# Side-chain swaps in a nanobody modelled against a nitrate reductase

Target, a nitrate reductase sequence from Pseudomonadota (possibly a single domain): MLKTTSRNAGKIEAVRQIKDWTRERFGLDDEVPVMVAEVACGLPGCPPIETIVTFWTAPETRHAFKAFKPATDVTVDDLPPSWMKNAIISDRDDLSCC

Starting nanobody (VHH, 125 residues): DVQLVESGGGLVNPGGSLRLSCAASGRSISNFIVGWFRQAPGKEREFVVAIFNTGASYDAVSLEGRFTISRDNAKNTVYLQINSLRPEDTAVYYCASGGLHSGNQSPSDKNFDYWGQGTLVTVSS

In silico complex, binder last:
Amino acid sequence: MLKTTSRNAGKIEAVRQIKDWTRERFGLDDEVPVMVAEVACGLPGCPPIETIVTFWTAPETRHAFKAFKPATDVTVDDLPPSWMKNAIISDRDDLSCC
Amino acid sequence: DVQLVESGGGLVNPGGSLRLSCAASGRSISNFIVGWFRQAPGKEREFVVAIFNTGASYDAVSLEGRFTISRDNAKNTVYLQINSLRPEDTAVYYCASGGLHSGNQSPSDKNFDYWGQGTLVTVSS
Repeated sequence: MLKTTSRNAGKIEAVRQIKDWTRERFGLDDEVPVMVAEVACGLPGCPPIETIVTFWTAPETRHAFKAFKPATDVTVDDLPPSWMKNAIISDRDDLSCC
Repeated sequence: DVQLVESGGGLVNPGGSLRLSCAASGRSISNFIVGWFRQAPGKEREFVVAIFNTGASYDAVSLEGRFTISRDNAKNTVYLQINSLRPEDTAVYYCASGGLHSGNQSPSDKNFDYWGQGTLVTVSS
């Protein structure tokens, strides 16, 4: 309980914070789904863990961005600026590693 | 701190092409937005294009596909390909990197903390 709960609480809080920053940055209301996930990158020279943020402003309009760090290391300065909202619309799934 | 050095400027004929480079040192640019600005003689510096770490890009001004930005994170370098050059493209081109985050409404030189010294592009008339 003690060790696992503390680690999980830290990651859970980081994910919640990233979702909150994302909603504020892009003007998203509570109905917009926002997902935050960590993914592994095995390429040499890249951080081993990356954080992907995805949100849908419409059923067919998917936005995505990455931070090349674990969720617990992400800061508000890792998010794209608000004026890139339309630039991060992703028609494809092929966001490469670092 | 990050240091930015532009290169690739020069004299070109109208209709020609140039590739500008922005080499970064001091820190990896993999988590920073990188942009290009230009300043023509007697004019204010204006935003051209920016690229985010996933390759997403944003063009200010209707450039009609003449300006293509790319990044090579392994070389810590950003490139600007300029095609179909016109005399009005004559300017000093600056590479900039944003560590700041005003986040507000449009790309502005005030949103970027780090700047290169610029590289001159001259398109003969």

The starting binder sat mainly against the target loop spanning L79 to M84. Binder I33 (CDR1), A50, F52 and Y58 (CDR2) and P107 (CDR3) covered its largely nonpolar surface, while N31 and N53 hydrogen-bonded to the target backbone at F68 and K66, respectively. Residues are numbered sequentially along each chain, without an antibody numbering scheme.

All structures and outcomes were computed, and none was measured in an assay. Each design was built on the current lead, the best design up to that point, and compared with it.

## Design 1: T54I

With T54I in place, the binder was predicted to match the current lead, which remained the starting sequence. In CDR2, threonine had rested against target K66 and L95, and isoleucine retained only K66. The more hydrophobic side chain found no new partner.

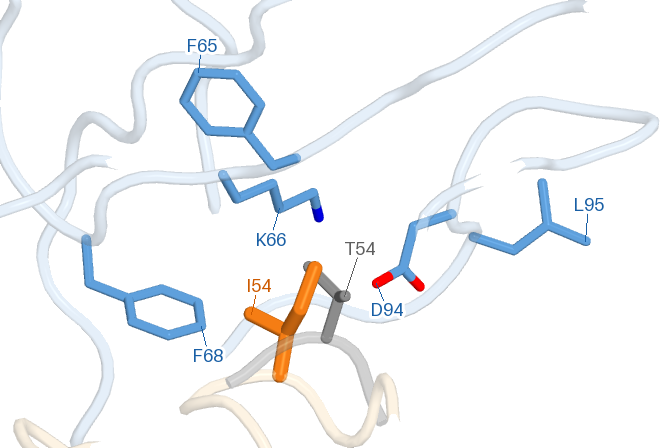
T54I near target K66, F68 and L95, with the old side chain gray, the new one orange and target residues blue. These views use one predicted model apiece and draw its polar contacts as dashes; a bond that most other predictions lack is treated as absent in the text.

## Design 2: G55V

Versus the current lead, G55V was predicted to bind better and was carried forward. Glycine had made no stable contact, whereas valine reached from CDR2 to the helical target residues A87 and I88. Covering this nonpolar patch probably explained the gain. The loop's other contacts also shifted: binder S57 replaced Y58 against target W83 and M84, binder F52 gained target D78, and binder T54 left target K66.

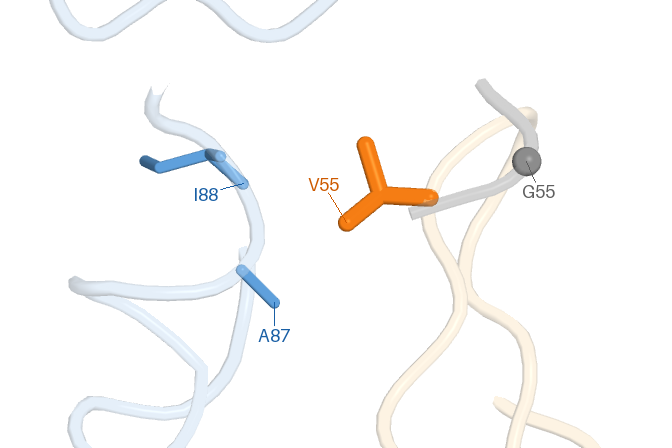
G55V beside target A87 and I88.

## Design 3: A56R

Once A56R was introduced, predicted binding became neither tighter nor weaker, and the swap was dropped. Alanine had grazed target M84 and A87; arginine only brushed A87 and formed no salt bridge. This CDR2 position appeared peripheral enough to tolerate a long, charged side chain. New packing of binder L100 against target P80 and P81 brought no evident benefit.

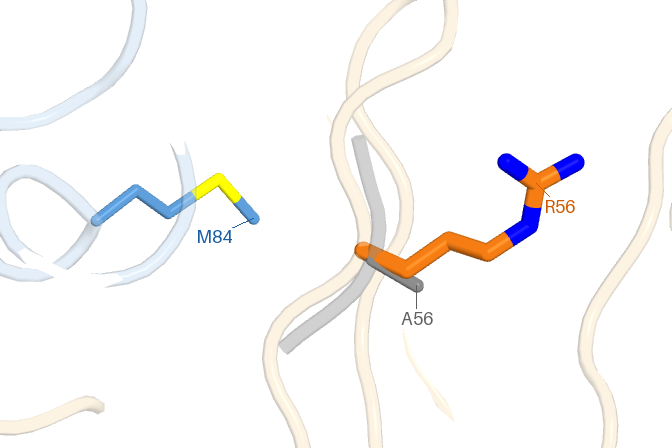
A56R with target M84.

## Design 4: L100S/S102D/Q105I

L100S/S102D/Q105I was predicted to be strongly affinity-enhancing, and all three CDR3 swaps entered the current lead. Leucine 100 had only skimmed target D77, but serine hydrogen-bonded to target R25 and the backbone of L79. Serine 102 had grazed target P81, whereas aspartate formed a salt bridge with R25. Position 105 stayed marginal to target S82 and W83. The polar anchor on the helical arginine was the likeliest source of the gain, although this design did not separate the swaps.

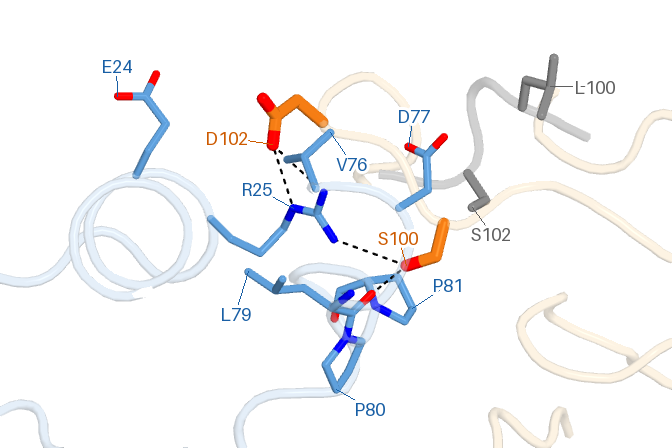
L100S and S102D near target R25, D77 and L79, with the old binder laid onto the new pose.

## Design 5: F52V/D102N/P107S

With F52V/D102N/P107S in place, the binder was predicted to fall far short of the current lead. No reliable pose emerged, so new contacts could not be read. The swaps removed the ring lying across target D78 to P81 and M84, the charge paired with target R25, and the proline against target W83. Any of these losses could have contributed.

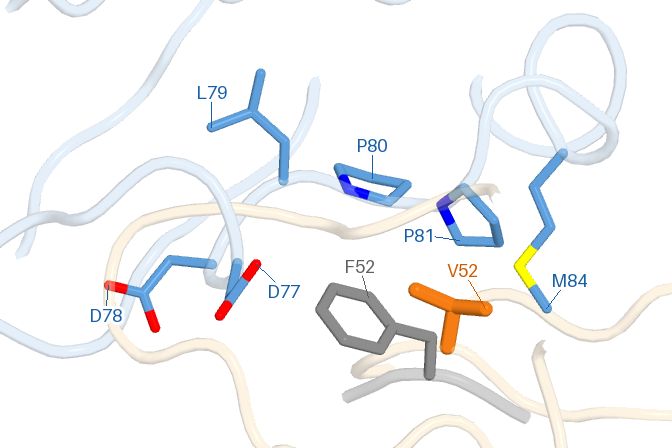
F52V near target D78 to P81 and M84, with the variant laid onto the earlier design's pose.

## Design 6: T54S/S57L

Versus the current lead, T54S/S57L bound far worse in the prediction. Position 54 traded a glancing contact with target F68 for equally faint ones with D94 and L95. Leucine 57 kept serine's contacts with target W83 and M84 and added A87, but binder F47 lost W83 and binder S100 lost its hydrogen bond to target R25. The larger residue may have shifted the binder at the expense of better contacts.

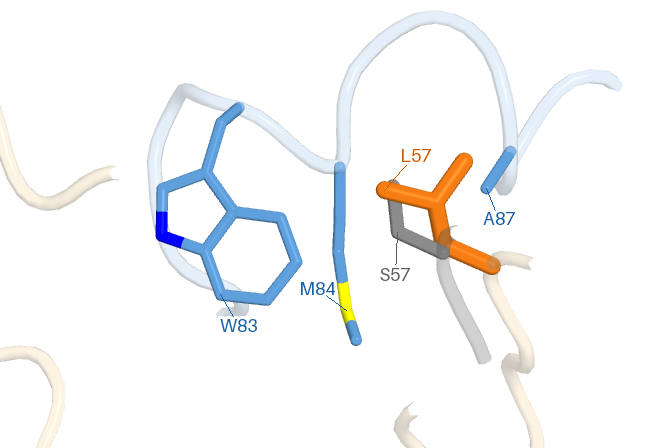
S57L against target W83, M84 and A87.

## Design 7: S57G/S106I

Once S57G/S106I was introduced, the binder became a much weaker predicted binder. Glycine 57 only skirted target W83 and M84, where serine had packed. In CDR3, isoleucine 106 lost the backbone hydrogen bond to W83, perhaps because its branched side chain disturbed the loop. Binder I33, F52 and S100 also lost target W83, P81 and R25, respectively. New contacts from binder N31 to target F68 and binder N73 to target C98 did not compensate.

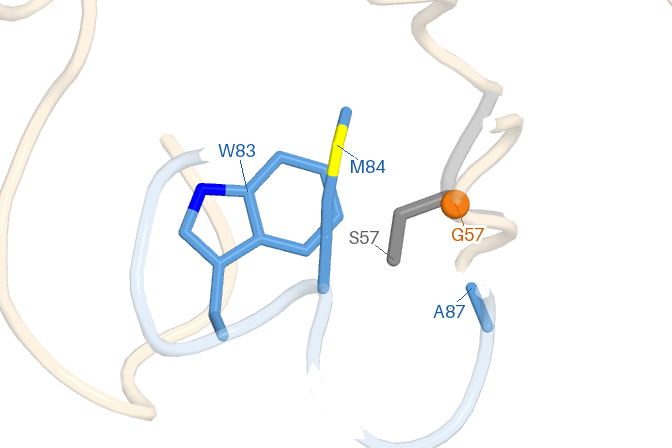
S57G near target W83, M84 and A87.

## Design 8: I33L/F52L

I33L/F52L was predicted to be strongly affinity-reducing. Leucine 33 kept target P81 but exchanged W83 for M84. Leucine 52 retained only target P80 from the broad surface that phenylalanine had covered, and binder D102 lost its salt bridge to target R25. Both swaps preserved hydrophobicity, suggesting that shape mattered here as well.

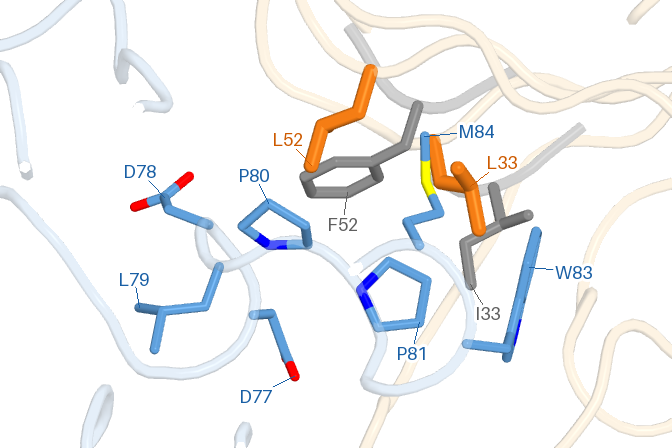
F52L and I33L beside target P80, P81, W83 and M84.

## Design 9: F52Y/T54D

With F52Y/T54D in place, the binder was predicted to underperform the current lead by a wide margin. Tyrosine 52 hydrogen-bonded to the target backbone at K66 and D78 and reached F65, but gave up P81. Aspartate 54 had no lasting contact. In CDR3, binder S100, D102 and N104 lost their bonds to target L79, R25 and W83, respectively. Accommodating the hydroxyl may have displaced the binder, though the new charge could also have contributed.

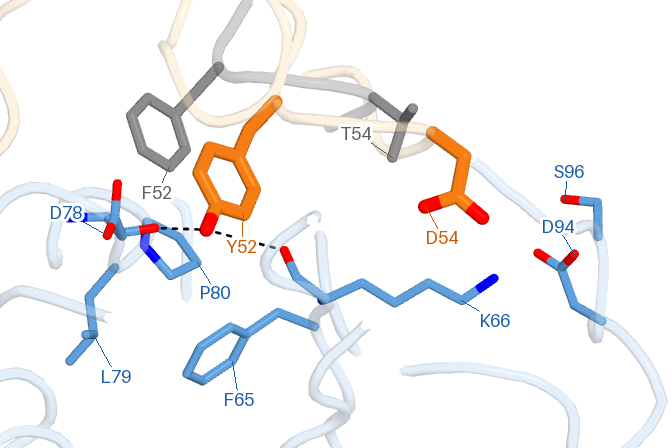
F52Y and T54D near target F65, K66, D78 and P80.

## Design 10: N53D/S100V/I105P

Versus the current lead, N53D/S100V/I105P was expected to bind far worse. Position 53 remained against target F68, and position 105 remained peripheral. Valine 100 lay against target P81 but, lacking a hydroxyl, reproduced none of serine's bonds to R25 and L79. The links from binder D102 to target R25 and binder N104 to target W83 also disappeared, making disruption of the polar network a plausible cause.

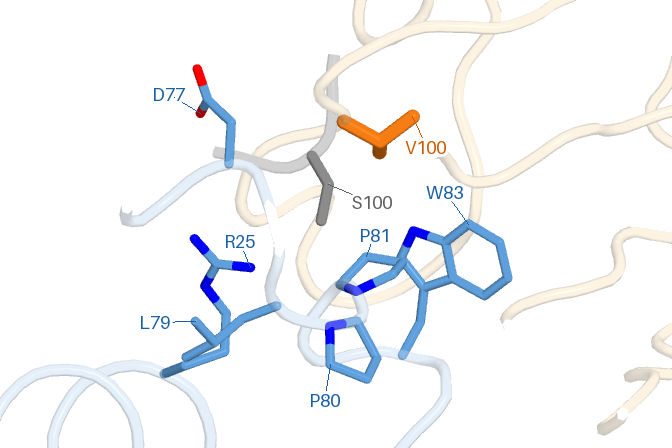
S100V near target R25, L79 and P81.

## Design 11: A56V/G99V

Once A56V/G99V was introduced, predicted binding became tighter, and both swaps were carried forward. Valine 56, like alanine, merely brushed target A87. In CDR3, valine 99 packed against target D77, where glycine had made no stable contact, and neighbouring binder S100 gained a backbone hydrogen bond to target R25. Valine may have steadied the loop beside the polar anchor, but neither swap was tested alone.

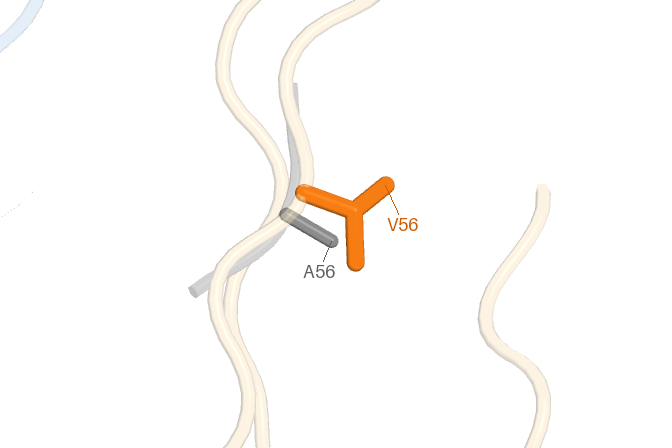
A56V, with no target residue close enough to be drawn.

## Design 12: D102N

D102N was predicted to be affinity-reducing. Aspartate had paired with target R25 despite lying near the like-charged E24, whereas asparagine held no persistent contact. New hydrogen bonds from binder N31 to target D78 and binder S100 to the backbone of target D77 did not make up the loss. Because this single swap removed charge while preserving size, it suggested that the salt bridge outweighed any repulsion from E24.

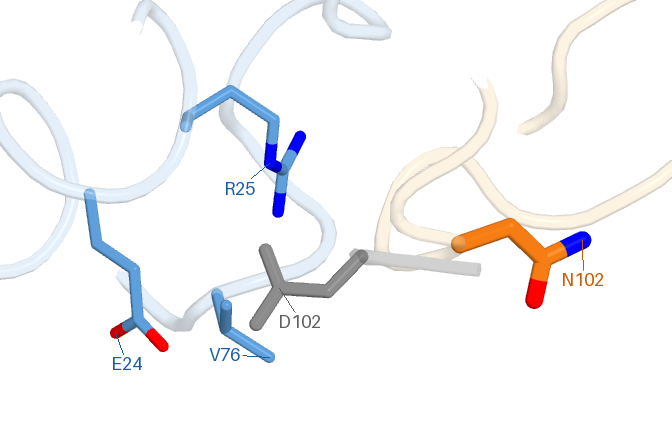
D102N near target E24, R25 and V76.

## Design 13: T54N/S100F

With T54N/S100F in place, the binder trailed the current lead substantially in the prediction. Asparagine 54 made closer contacts than threonine, meeting target F65 and K66 and hydrogen-bonding to the K66 backbone. Phenylalanine 100 settled against target P81 and W83 in place of serine's bonds to R25 and L79. Binder A50, F52 and V99 lost target W83, P81 and D77, respectively. The added packing seemed a poor substitute for the polar anchor.

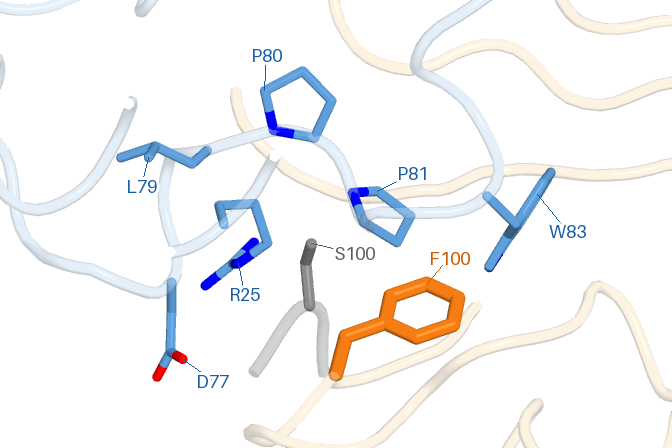
S100F near target R25, L79, P81 and W83.

## Design 14: V56W/S57K

Versus the current lead, V56W/S57K was predicted to bind worse. Tryptophan 56 reached well beyond valine, contacting target F65, K66, I88 and L95 and hydrogen-bonding to the backbone of A64. Lysine 57, however, left target W83 and M84. Binder Y58 moved onto that pair, but binder F47 lost W83 and binder V55 lost M84 and A87. The two large residues apparently rearranged CDR2, trading away useful contacts.

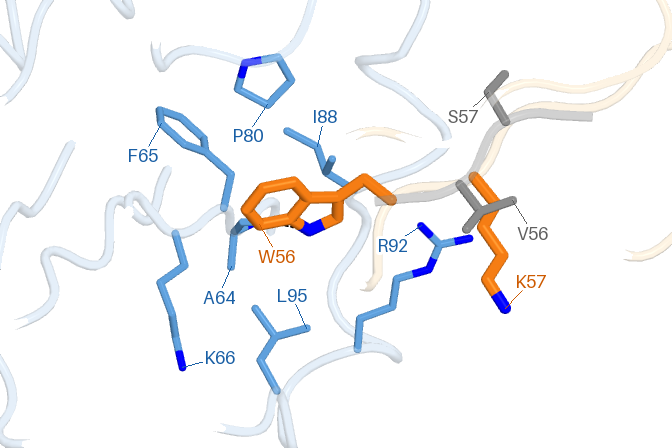
V56W and S57K near target A64, F65, K66, I88 and L95.

## Design 15: N53G/S106G

Once N53G/S106G was introduced, predicted affinity stayed about the same, and the current lead was retained. Glycine 53 loosened the contact with target F68, while glycine 106 preserved the backbone hydrogen bond to target W83. Neither side chain therefore seemed essential. Binder T54 gained target L95, and binder A50, S57 and F112 lost W83; the contacts did not explain why those losses cost so little.

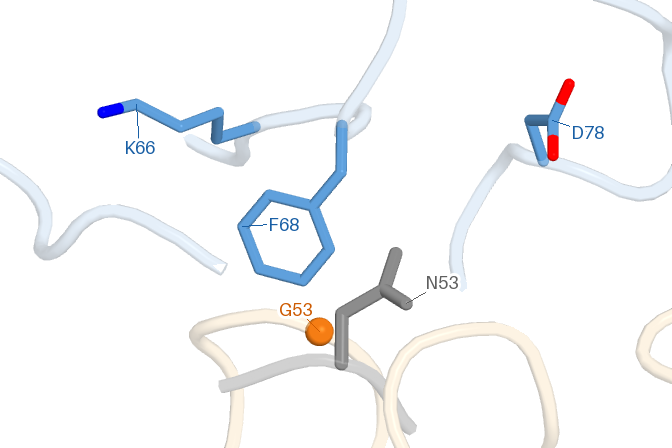
N53G near target K66, F68 and D78.

## Design 16: F52H/P107V

F52H/P107V was predicted to be strongly affinity-reducing. Histidine 52 kept most of phenylalanine's footprint but missed target P81, and valine 107 still lay against target W83. Binder N104 and S106 both lost their hydrogen bonds to W83, with N104 bonding to target S82 instead. A more polar ring may have suited the nonpolar loop poorly, and removing proline may have relaxed CDR3.

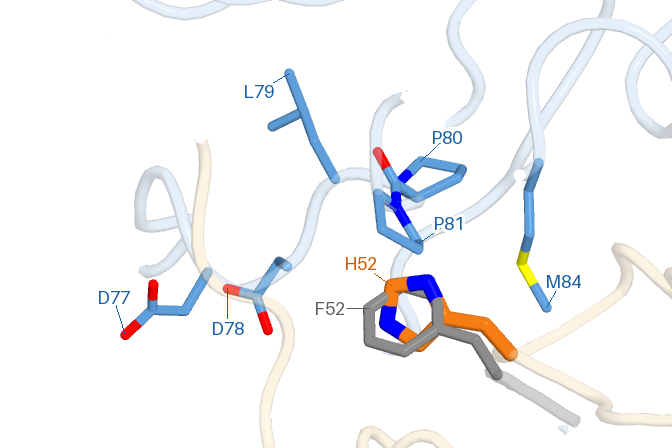
F52H beside target D78 to P81 and M84.

## Design 17: F52N/V99T

With F52N/V99T in place, the binder was predicted to perform far below the current lead. The model settled on no dependable pose. Both swaps put polar groups where nonpolar side chains had packed, at target D78 to P81 and M84 for position 52 and at target D77 for position 99. Losing the ring was the larger chemical change, but its share of the effect was unresolved.

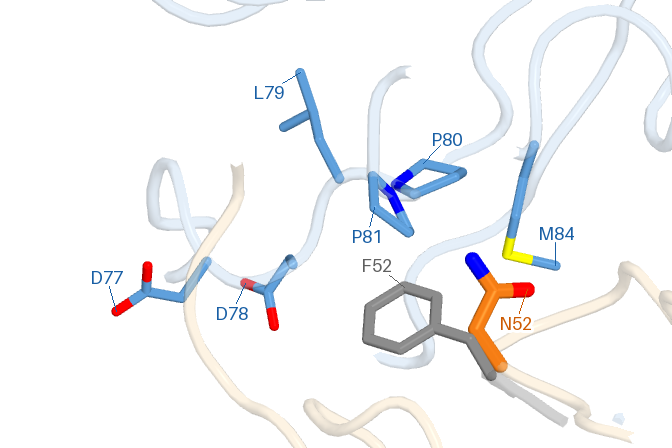
F52N near target D78 to P81 and M84.

## Design 18: S100K/I105F

Versus the current lead, S100K/I105F was computed to bind far worse. Lysine 100 kept none of serine's hydrogen bonds and found no other partner; its length and its positive charge near target R25 were both plausible liabilities. Phenylalanine 105, like isoleucine, only grazed target S82 and W83. Binder S57 and N104 also lost target W83, and binder V99 lost target D77.

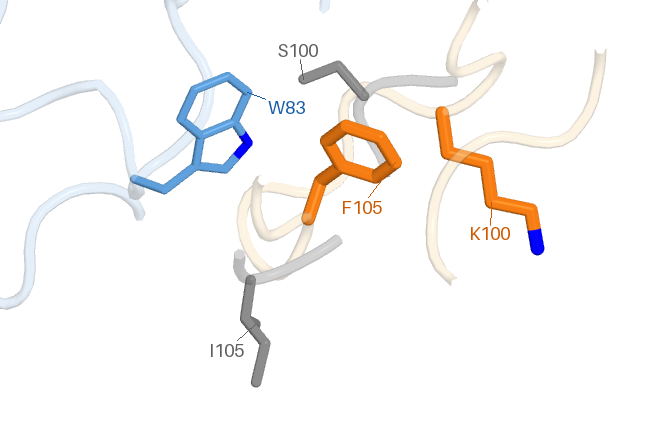
S100K and I105F with target W83, the old binder laid onto the new pose.

## Final design and target preferences

The best overall was design 11, carrying G55V/A56V/G99V/L100S/S102D/Q105I. It was predicted to bind far better than the starting nanobody, with a confidently modelled interface.

Final sequence: DVQLVESGGGLVNPGGSLRLSCAASGRSISNFIVGWFRQAPGKEREFVVAIFNTVVSYDAVSLEGRFTISRDNAKNTVYLQINSLRPEDTAVYYCASGVSHDGNISPSDKNFDYWGQGTLVTVSS

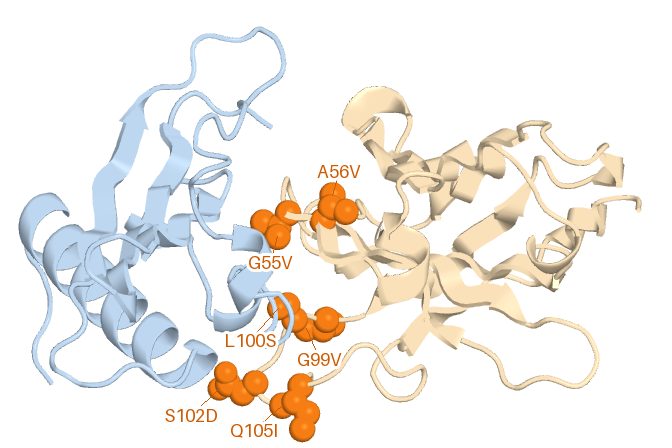
The final complex, with the target pale blue, the binder pale orange and side chains that differ from the start as orange spheres.

The predictions favored a close nonpolar fit over the target's L79 to M84 loop. Binder F52 lay at its centre, and every design replacing it fared far worse, although each included another swap. Target W83 was surrounded by binder I33, F47, A50, S57, P107 and F112 and hydrogen-bonded by N104 and the backbone of residue 106. A compact hydrophobic residue at binder position 55 usefully extended the interface to target A87 and I88.

Beside this surface, the predictions favored a polar anchor on target R25: a small hydroxyl-bearing residue at binder position 100 and a negative charge at 102, with valine at 99 against target D77. Binder positions 53, 54 and 56 tolerated some variation, and 105 stayed peripheral throughout.

The changes to avoid, on these predictions, were removing the charge at 102 and, with the caveat that they were tested only in combination, replacing F52 or P107, changing the size of S57, or placing hydrophobic or positive side chains at 100. Added contacts at the edge did not pay off when they came at the cost of the central packing or the R25 anchor.